Researcher: The target is YopX protein: MREILFKAKRTDNGEWVEGYHAFIDGVHYIYTGKSRSGGLYVVAERFDVDPSTLCQYTGLTDKNGKKIWENDIIGFLDVRQYDNGYAEHYCIGQVVWDEETVSFQVTERLSCESYEALDGECEVIGNIFDNPELLGGGTDDPD

The starting nanobody, numbered sequentially, is: EVQLVESGGGVVQPGGSLRLSCVASRIDFSSAIMAWYRQTPGNQRDWLATITSNGNTVYADSVKGRFTVSRDNAKNTVYLQMNSLRPEDTALYYCRDFITDYWGQGTLVTVSS

Predicted structure:
């Protein structure tokens, strides 16, 4: 059974927090599912977050058991057929929600082709907010 | 600008071992994703192994269990430890900075009796 989880960056320190998203009176929060004691009171732990960084959990994990999130950057293998067999190609792409297939897919950084690569053999190597350079190849593709 | 220099190639008998090195300069090596490839005449370069900036590794099936990629960020160097070498491992071996797409010049490995 897949959990419905989100992560986002806290507005107060820019660190990632994971949990349950709520929009209340114009403010986006992540509730951690924990409570905090403040002397005589117990309250749900929550953090104000930047909604532009809000990422949904895909429900899948990578080869190391790390959760895979929307906008993660992953490394994966693409197996391509050739005349005399096959070859493996190491690829890097972004996890995106694909409206046509109604699923999370991986957009490969150079070809922009969509891949079903969330198969337990991929690896999370970053995300678009902390590691935008991983998608660019950027300064050395001047054609 | 980026410079990658492979070394450690040579002639070795089947079943033998070699350790290749690739020294990088003018690169933020600690953040780099480094990969090893090999090429035989008349063929495309074949991917062998990748090591990410976090030290995680991925291997092609043809070398899994025999080859080990590692990195030493203090020396800006990536290594390929090759064990149980076979004649079909004879090739020109290249390192690559995967994100910036720079390549080394290659080091020749010959496996023959």
């Amino acid at each position: 059974m897949r959990e419905i989880l989100f992560k986002a960056k806290r507005t107060d320190n820019g660190e990632w927090v994971e949990g349950y998203h709520a929009f209340i009176d114009g403010v986006h929060y992540i509730y951690t599912g924990k409570s905090r004691s403040g002397g005589l009171y117990v309250v749900a732990e929550r953090f104000d977050v930047d909604p532009s960084t809000l990422c949904q959990y895909t429900g899948l994990t990578d080869k190391n058991g790390k959760k895979i999130w929307e906008n993660d950057i992953i490394g994966f293998l693409d197996v391509r057929q050739y005349d005399n067999g096959y070859a493996e190609h190491y690829c890097i792409g972004q996890v995106v929600w694909d409206e046509e297939t109604v699923s999370f897919q991986v957009t490969e950084r150079l070809s922009c082709e969509s891949y079903e690569a969330l198969d337990g053999e991929c690896e999370v190597i970053g995300n678009i907010f902390d590691n935008p350079e991983l998608l660019g190849g950027g300064t050395d593709d001047p054609d | 600008e980026v410079q990658l220099v492979e070394s450690g190639g040579g002639v070795v008998q089947p079943g033998g071992s070699l350790r290749l090195s690739c020294v990088a300069s003018r690169i933020d090596f600690s953040s780099a994703i480094m990969a090893w490839y090999r090429q035989t005449p008349g063929n495309q370069r074949d991917w062998l192994a990748t090591i990410t900036s976090n030290g995680n590794t991925v291997y092609a099936d043809s070398v899994k269990g025999r080859f080990t990629v590692s990195r030493d960020n203090a020396k800006n160097t990536v290594y390929l430890q090759m064990n149980s070498l076979r004649p079909e491992d004879t090739a020109l071996y290249y390192c690559r900075d995967f994100i910036t797409d720079y390549w080394g010049q290659g080091t020749l490995v010959t496996v023959s009796s």

Modeller: All structures and binding effects here are computed rather than measured.

Researcher: Do the binder mutations V58→Q, F98→W and I99→Q tighten or loosen the modelled complex?

Modeller: They loosen it greatly. In the parent, V58 rests against target L77, F98 against target Y90 and I92, and I99 against target L134. The mutant has no reliable pose; added polarity and bulk may spoil these hydrophobic contacts.

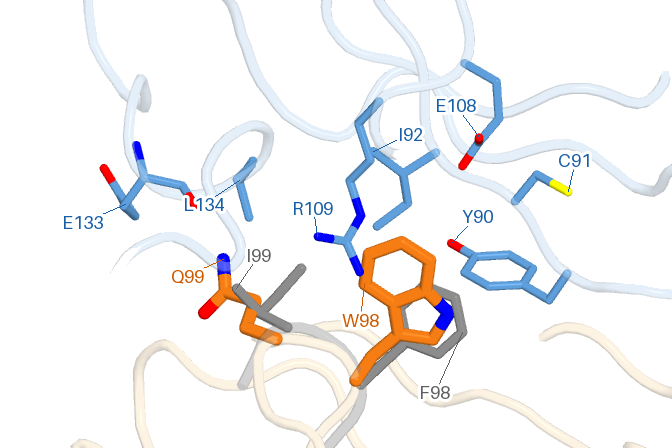
F98→W and I99→Q are overlaid on the parent's pose near target Y90, I92 and L134, with old side chains gray, new ones orange and target residues blue. Only one of the repeated predictions is pictured each time, with dashes for its possible hydrogen bonds; only those that persist from model to model count as bonds in the text.

Researcher: What are S31→K, N56→S and R96→K likely to do to binding?

Modeller: Likely enhance it, so this mutant becomes the parent. K31 grazes target E133, S56 keeps the hydrogen bond to target E123, and position 96 still lacks steady contact. Binder D101 gains a salt bridge to target R109. No single mutation can take the credit.

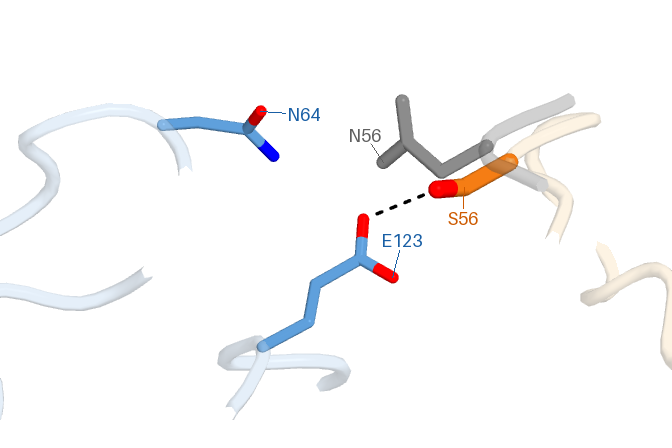
N56→S is shown beside target N64 and E123.

Researcher: Could S56→N, T57→K and I99→G boost affinity?

Modeller: No, they likely reduce it sharply, leaving no dependable pose. Asparagine previously worked at 56, and T57 only brushes target K63, so I suspect the loss of I99's packing against target L134.

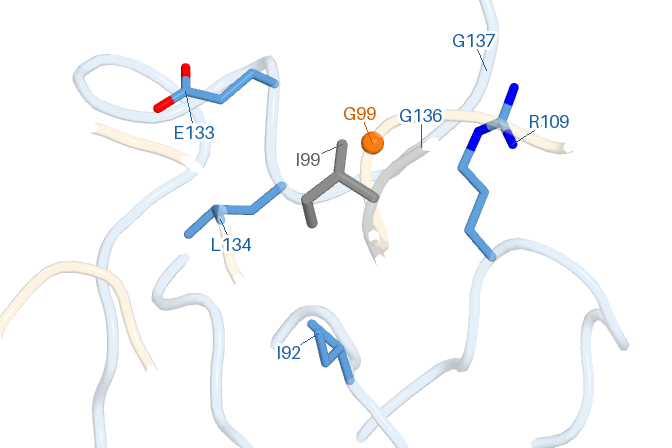
I99→G is shown near target R109 and L134.

Researcher: With I33→Q, I99→V and D101→N, is binding tighter or looser than the parent's?

Modeller: Far looser, by prediction, with no trustworthy pose. Both isoleucines lie against target L134, while D101 pairs with target R109. Thinner hydrophobic cover for L134 may contribute.

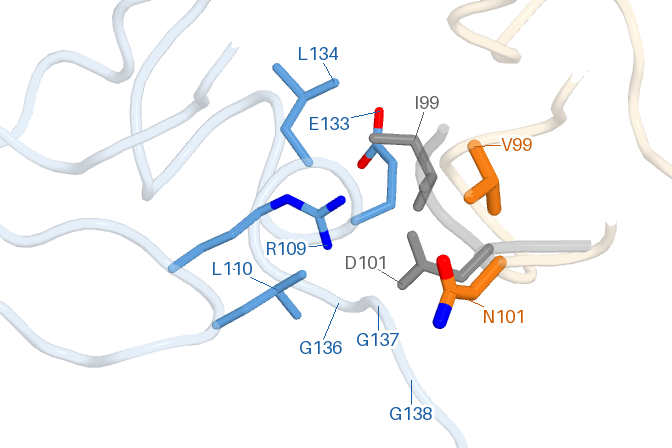
D101→N and I99→V are overlaid on the parent's pose near target R109 and L134.

Researcher: Tell me plainly whether T50→D, S56→N and F98→W help or harm.

Modeller: They badly harm predicted binding, and the mutant cannot be placed reliably. T50 and F98 both meet target Y90 in the parent, and a charge or larger ring may fit poorly there.

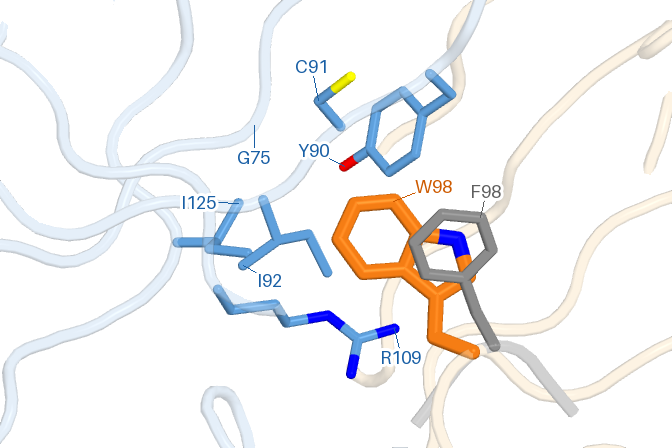
F98→W is overlaid on the parent's pose near target Y90 and I92.

Researcher: Does D101→Q tighten or loosen the modelled complex?

Modeller: It tightens it and is carried forward. This CDR3 residue gives up its salt bridge to target R109 and hydrogen bond to target G138's backbone, packing instead against target L110 and G138. Binder I99 also gains contact with target E133. A longer, neutral side chain apparently suits this loop region better.

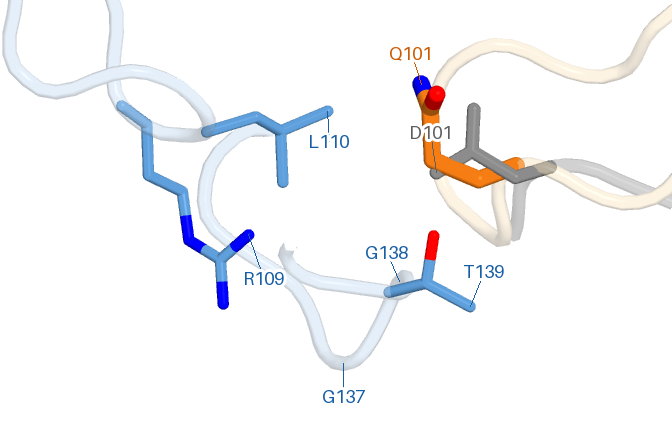
D101→Q is shown with target R109, L110 and G138.

Researcher: What should I expect from S53→T, K96→R and F98→L?

Modeller: Likely much weaker binding. Positions 53 and 96 have no steady contact before or after. L98 keeps target Y90 but loses I92, and the pose shifts, suggesting that reaching both matters.

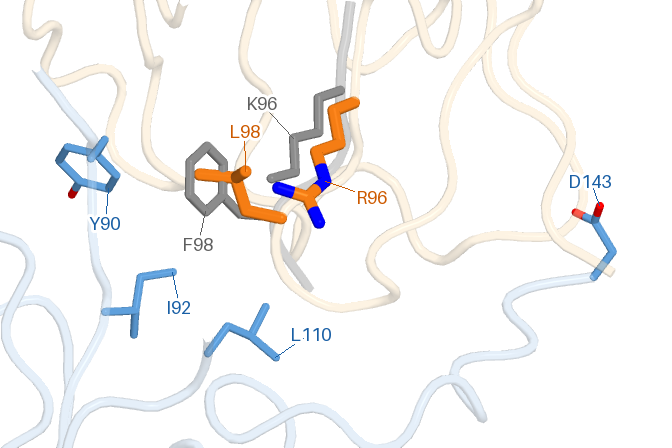
F98→L and K96→R are shown with target Y90, I92 and L110.

Researcher: Could F98→I, I99→P and Q101→K boost binding?

Modeller: No, it likely falls steeply, and no credible pose emerges. These CDR3 positions cover target Y90, I92, L134 and L110 in the parent. Proline might distort the loop, or target R109 might repel the lysine.

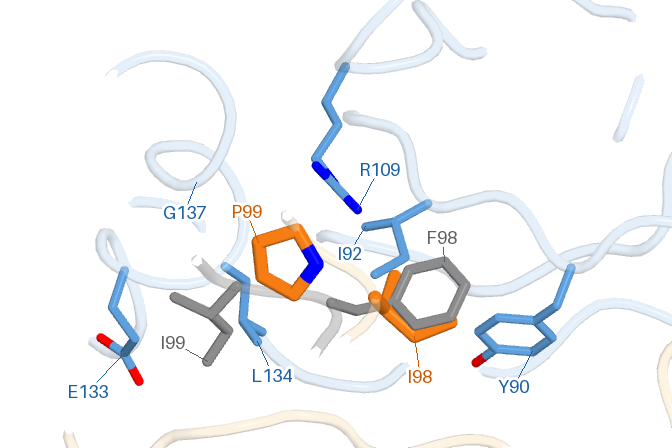
I99→P and F98→I are shown near target Y90, I92 and L134.

Researcher: Does the mutant with I33→V, T52→S and F98→I bind more tightly or more loosely?

Modeller: More tightly in the prediction, making it the parent. I98 holds target Y90 and I92, as phenylalanine did, and its backbone hydrogen-bonds to target R109. V33 eases off target L134, and position 52 still touches only lightly.

The pose shifts, bringing framework Y37 onto target H89 and Y90's backbone, and Q44 onto target Y82. Meanwhile V58 leaves target L77, and D61 loses its hydrogen bonds to target Y86 and E88. The smaller side chains may together allow this reseating.

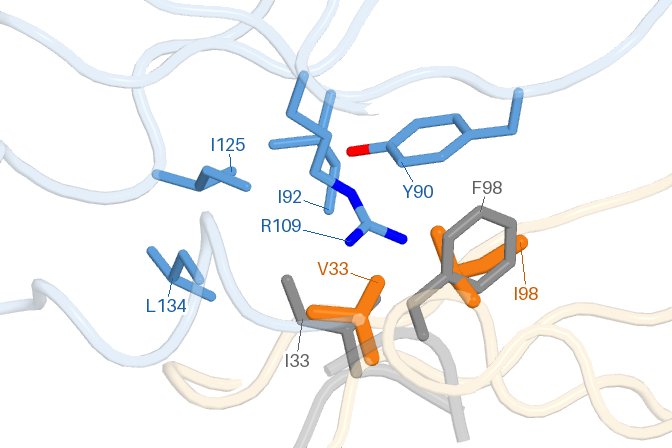
F98→I and I33→V are shown with target Y90, I92 and L134.

Researcher: Plainly, does N54→E help or harm?

Modeller: It greatly harms predicted binding. This CDR2 residue trades a faint contact with target I125 for one with N131, the pose shifts, and binder V58 loses target E123. Repulsion from that glutamate is one possible cause.

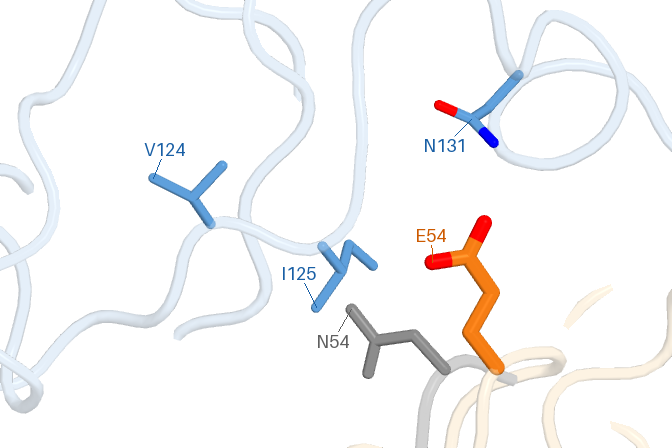
N54→E is shown near target I125 and N131.

Researcher: Does V33→I tighten or loosen the modelled complex?

Modeller: It loosens it. Isoleucine restores CDR1 packing against target L134, but binder V58 moves from target K63 and E123 to Y90. The local gain seems to cost a better fit elsewhere.

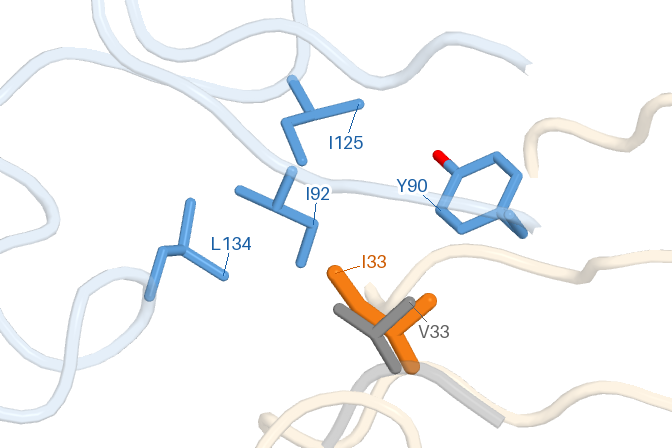
V33→I is shown with target Y90, I92 and L134.

Researcher: What are S52→G, S56→K and Y102→N likely to do?

Modeller: Likely diminish binding severely, with no reliable pose. In the parent, S56 hydrogen-bonds to target E123, S52 skims it, and Y102 has no steady contact. Lysine may be too long to replace serine, despite its complementary charge, and glycine may slacken CDR2.

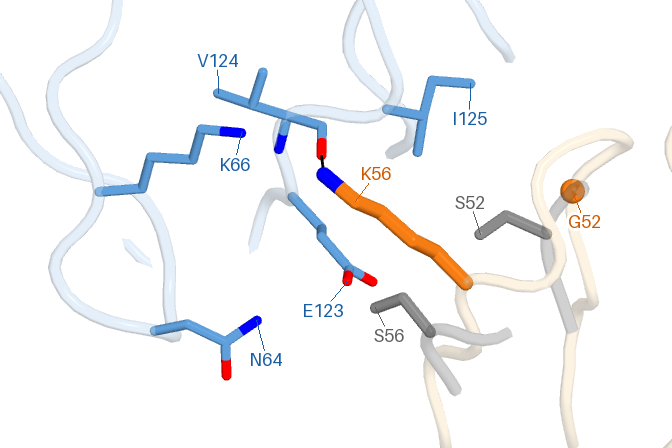
S56→K and S52→G are shown near target K66, E123 and I125.

Researcher: Could K31→H, T50→Q and N54→E raise affinity?

Modeller: No, it likely drops a long way, and the pose is uncertain. N54→E is already damaging alone, so we cannot tell the cost of altering K31 against target E133 or T50 against target Y90.

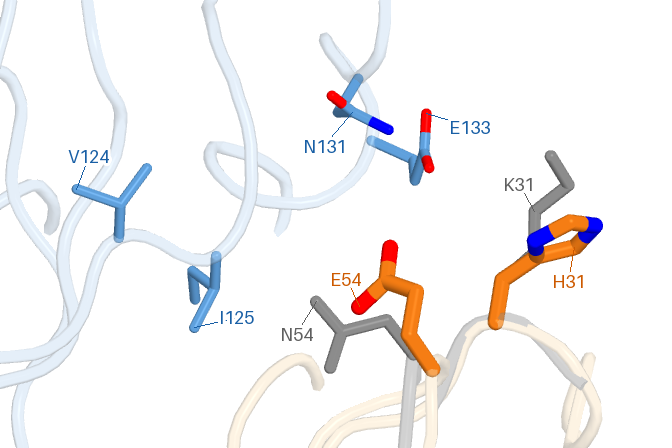
K31→H and N54→E are overlaid on the parent's pose near target I125, N131 and E133.

Researcher: Does I98→L bind more tightly or more loosely than the parent?

Modeller: More loosely, by prediction. Leucine keeps target Y90 and the backbone hydrogen bond to target R109, but again misses I92. Binder Y37 and Q44 lose their contacts, though V33, S52 and V58 gain some. Where the side chain branches appears to matter.

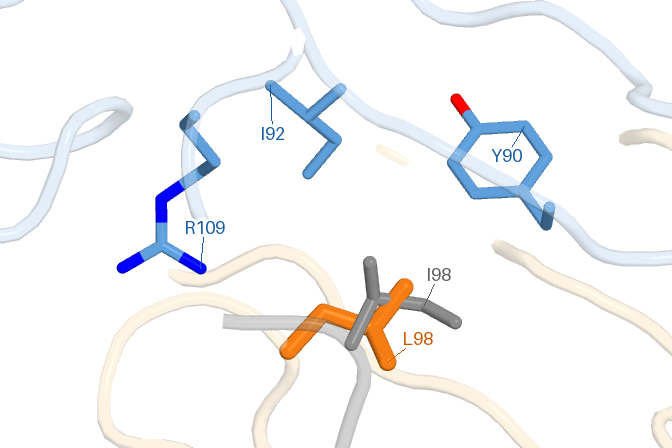
I98→L is shown with target Y90, I92 and R109.

Researcher: Does I99→F help or harm?

Modeller: It harms computed binding severely, leaving no convincing pose. I99 sits against target L134 while its backbone bonds to target R109. An aromatic ring is probably too bulky for that space.

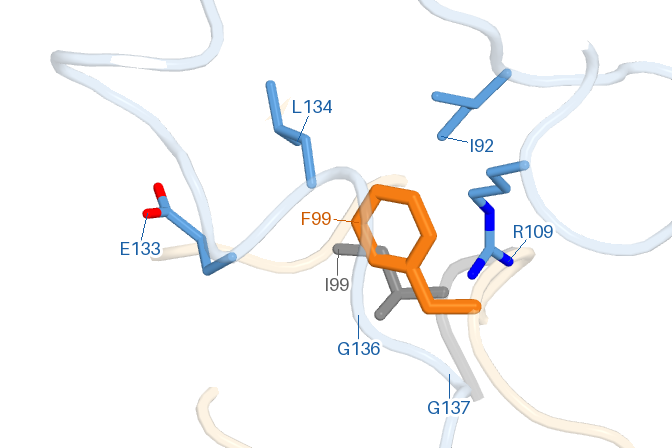
I99→F is shown near target R109, E133 and L134.

Researcher: Do S56→G, Q101→N and Y102→L tighten or loosen the modelled complex?

Modeller: They loosen it greatly, and the binder sits differently. G56 loses the hydrogen bond to target E123, N101 loses target L110, and position 102 still lacks steady contact. Either loss could contribute.

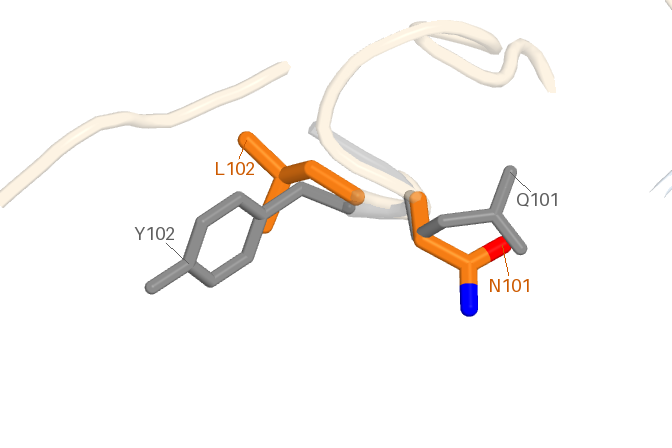
Q101→N and Y102→L are shown with the parent overlaid on the mutant's pose and no target residue near enough to draw.

Researcher: What's Q101→D likely to do to binding?

Modeller: Likely diminish it greatly. Aspartate loses target L110 without recovering its earlier salt bridge, and binder D46 comes off target A87. This again suggests that glutamine's reach and neutrality suit the site.

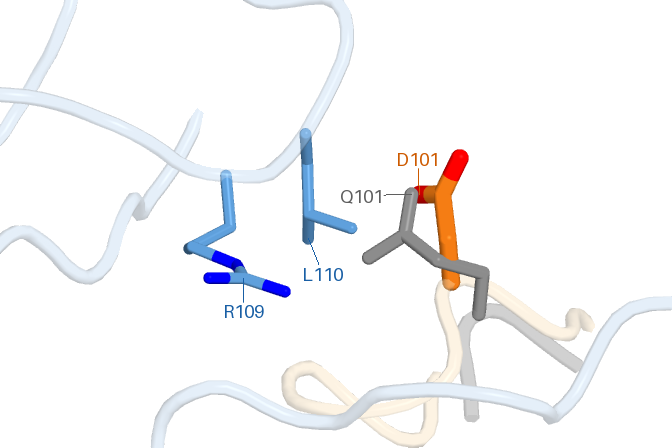
Q101→D is shown with target R109 and L110.

Researcher: Which design is best overall?

Modeller: The one carrying S31→K, I33→V, T52→S, N56→S, R96→K, F98→I and D101→Q, predicted to bind far better than the start: EVQLVESGGGVVQPGGSLRLSCVASRIDFSKAVMAWYRQTPGNQRDWLATISSNGSTVYADSVKGRFTVSRDNAKNTVYLQMNSLRPEDTALYYCKDIITQYWGQGTLVTVSS

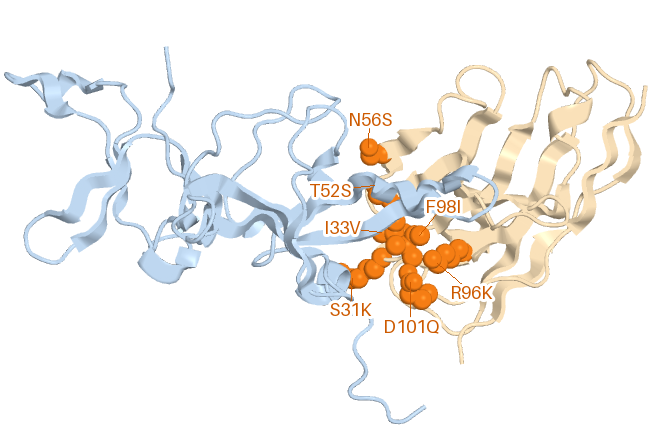
The final complex shows the target in pale blue, the binder in pale orange and side chains differing from the start as orange spheres.

Researcher: What does this target want from a binder?

Modeller: The predictions favor closely fitted CDR3 packing: isoleucine at 98 spanning target Y90 and I92, isoleucine at 99 against target L134, both backbones bonded to target R109, and glutamine at 101 reaching target L110. They also favor valine over isoleucine at 33.

The preferred design has a small hydrogen-bonding residue at 56 for target E123, T50 against target Y90, V58 against target K63 and E123, and K31 against target E133. Framework Y37, D46 and W47 line the target strand from A87 to Y90, though their individual worth is untested.

The predictions argue against leucine at 98, phenylalanine at 99, glutamate at 54 and aspartate at 101. Tryptophan at 98 and replacements for T50 also look unfavorable, but that evidence comes only from combined mutations.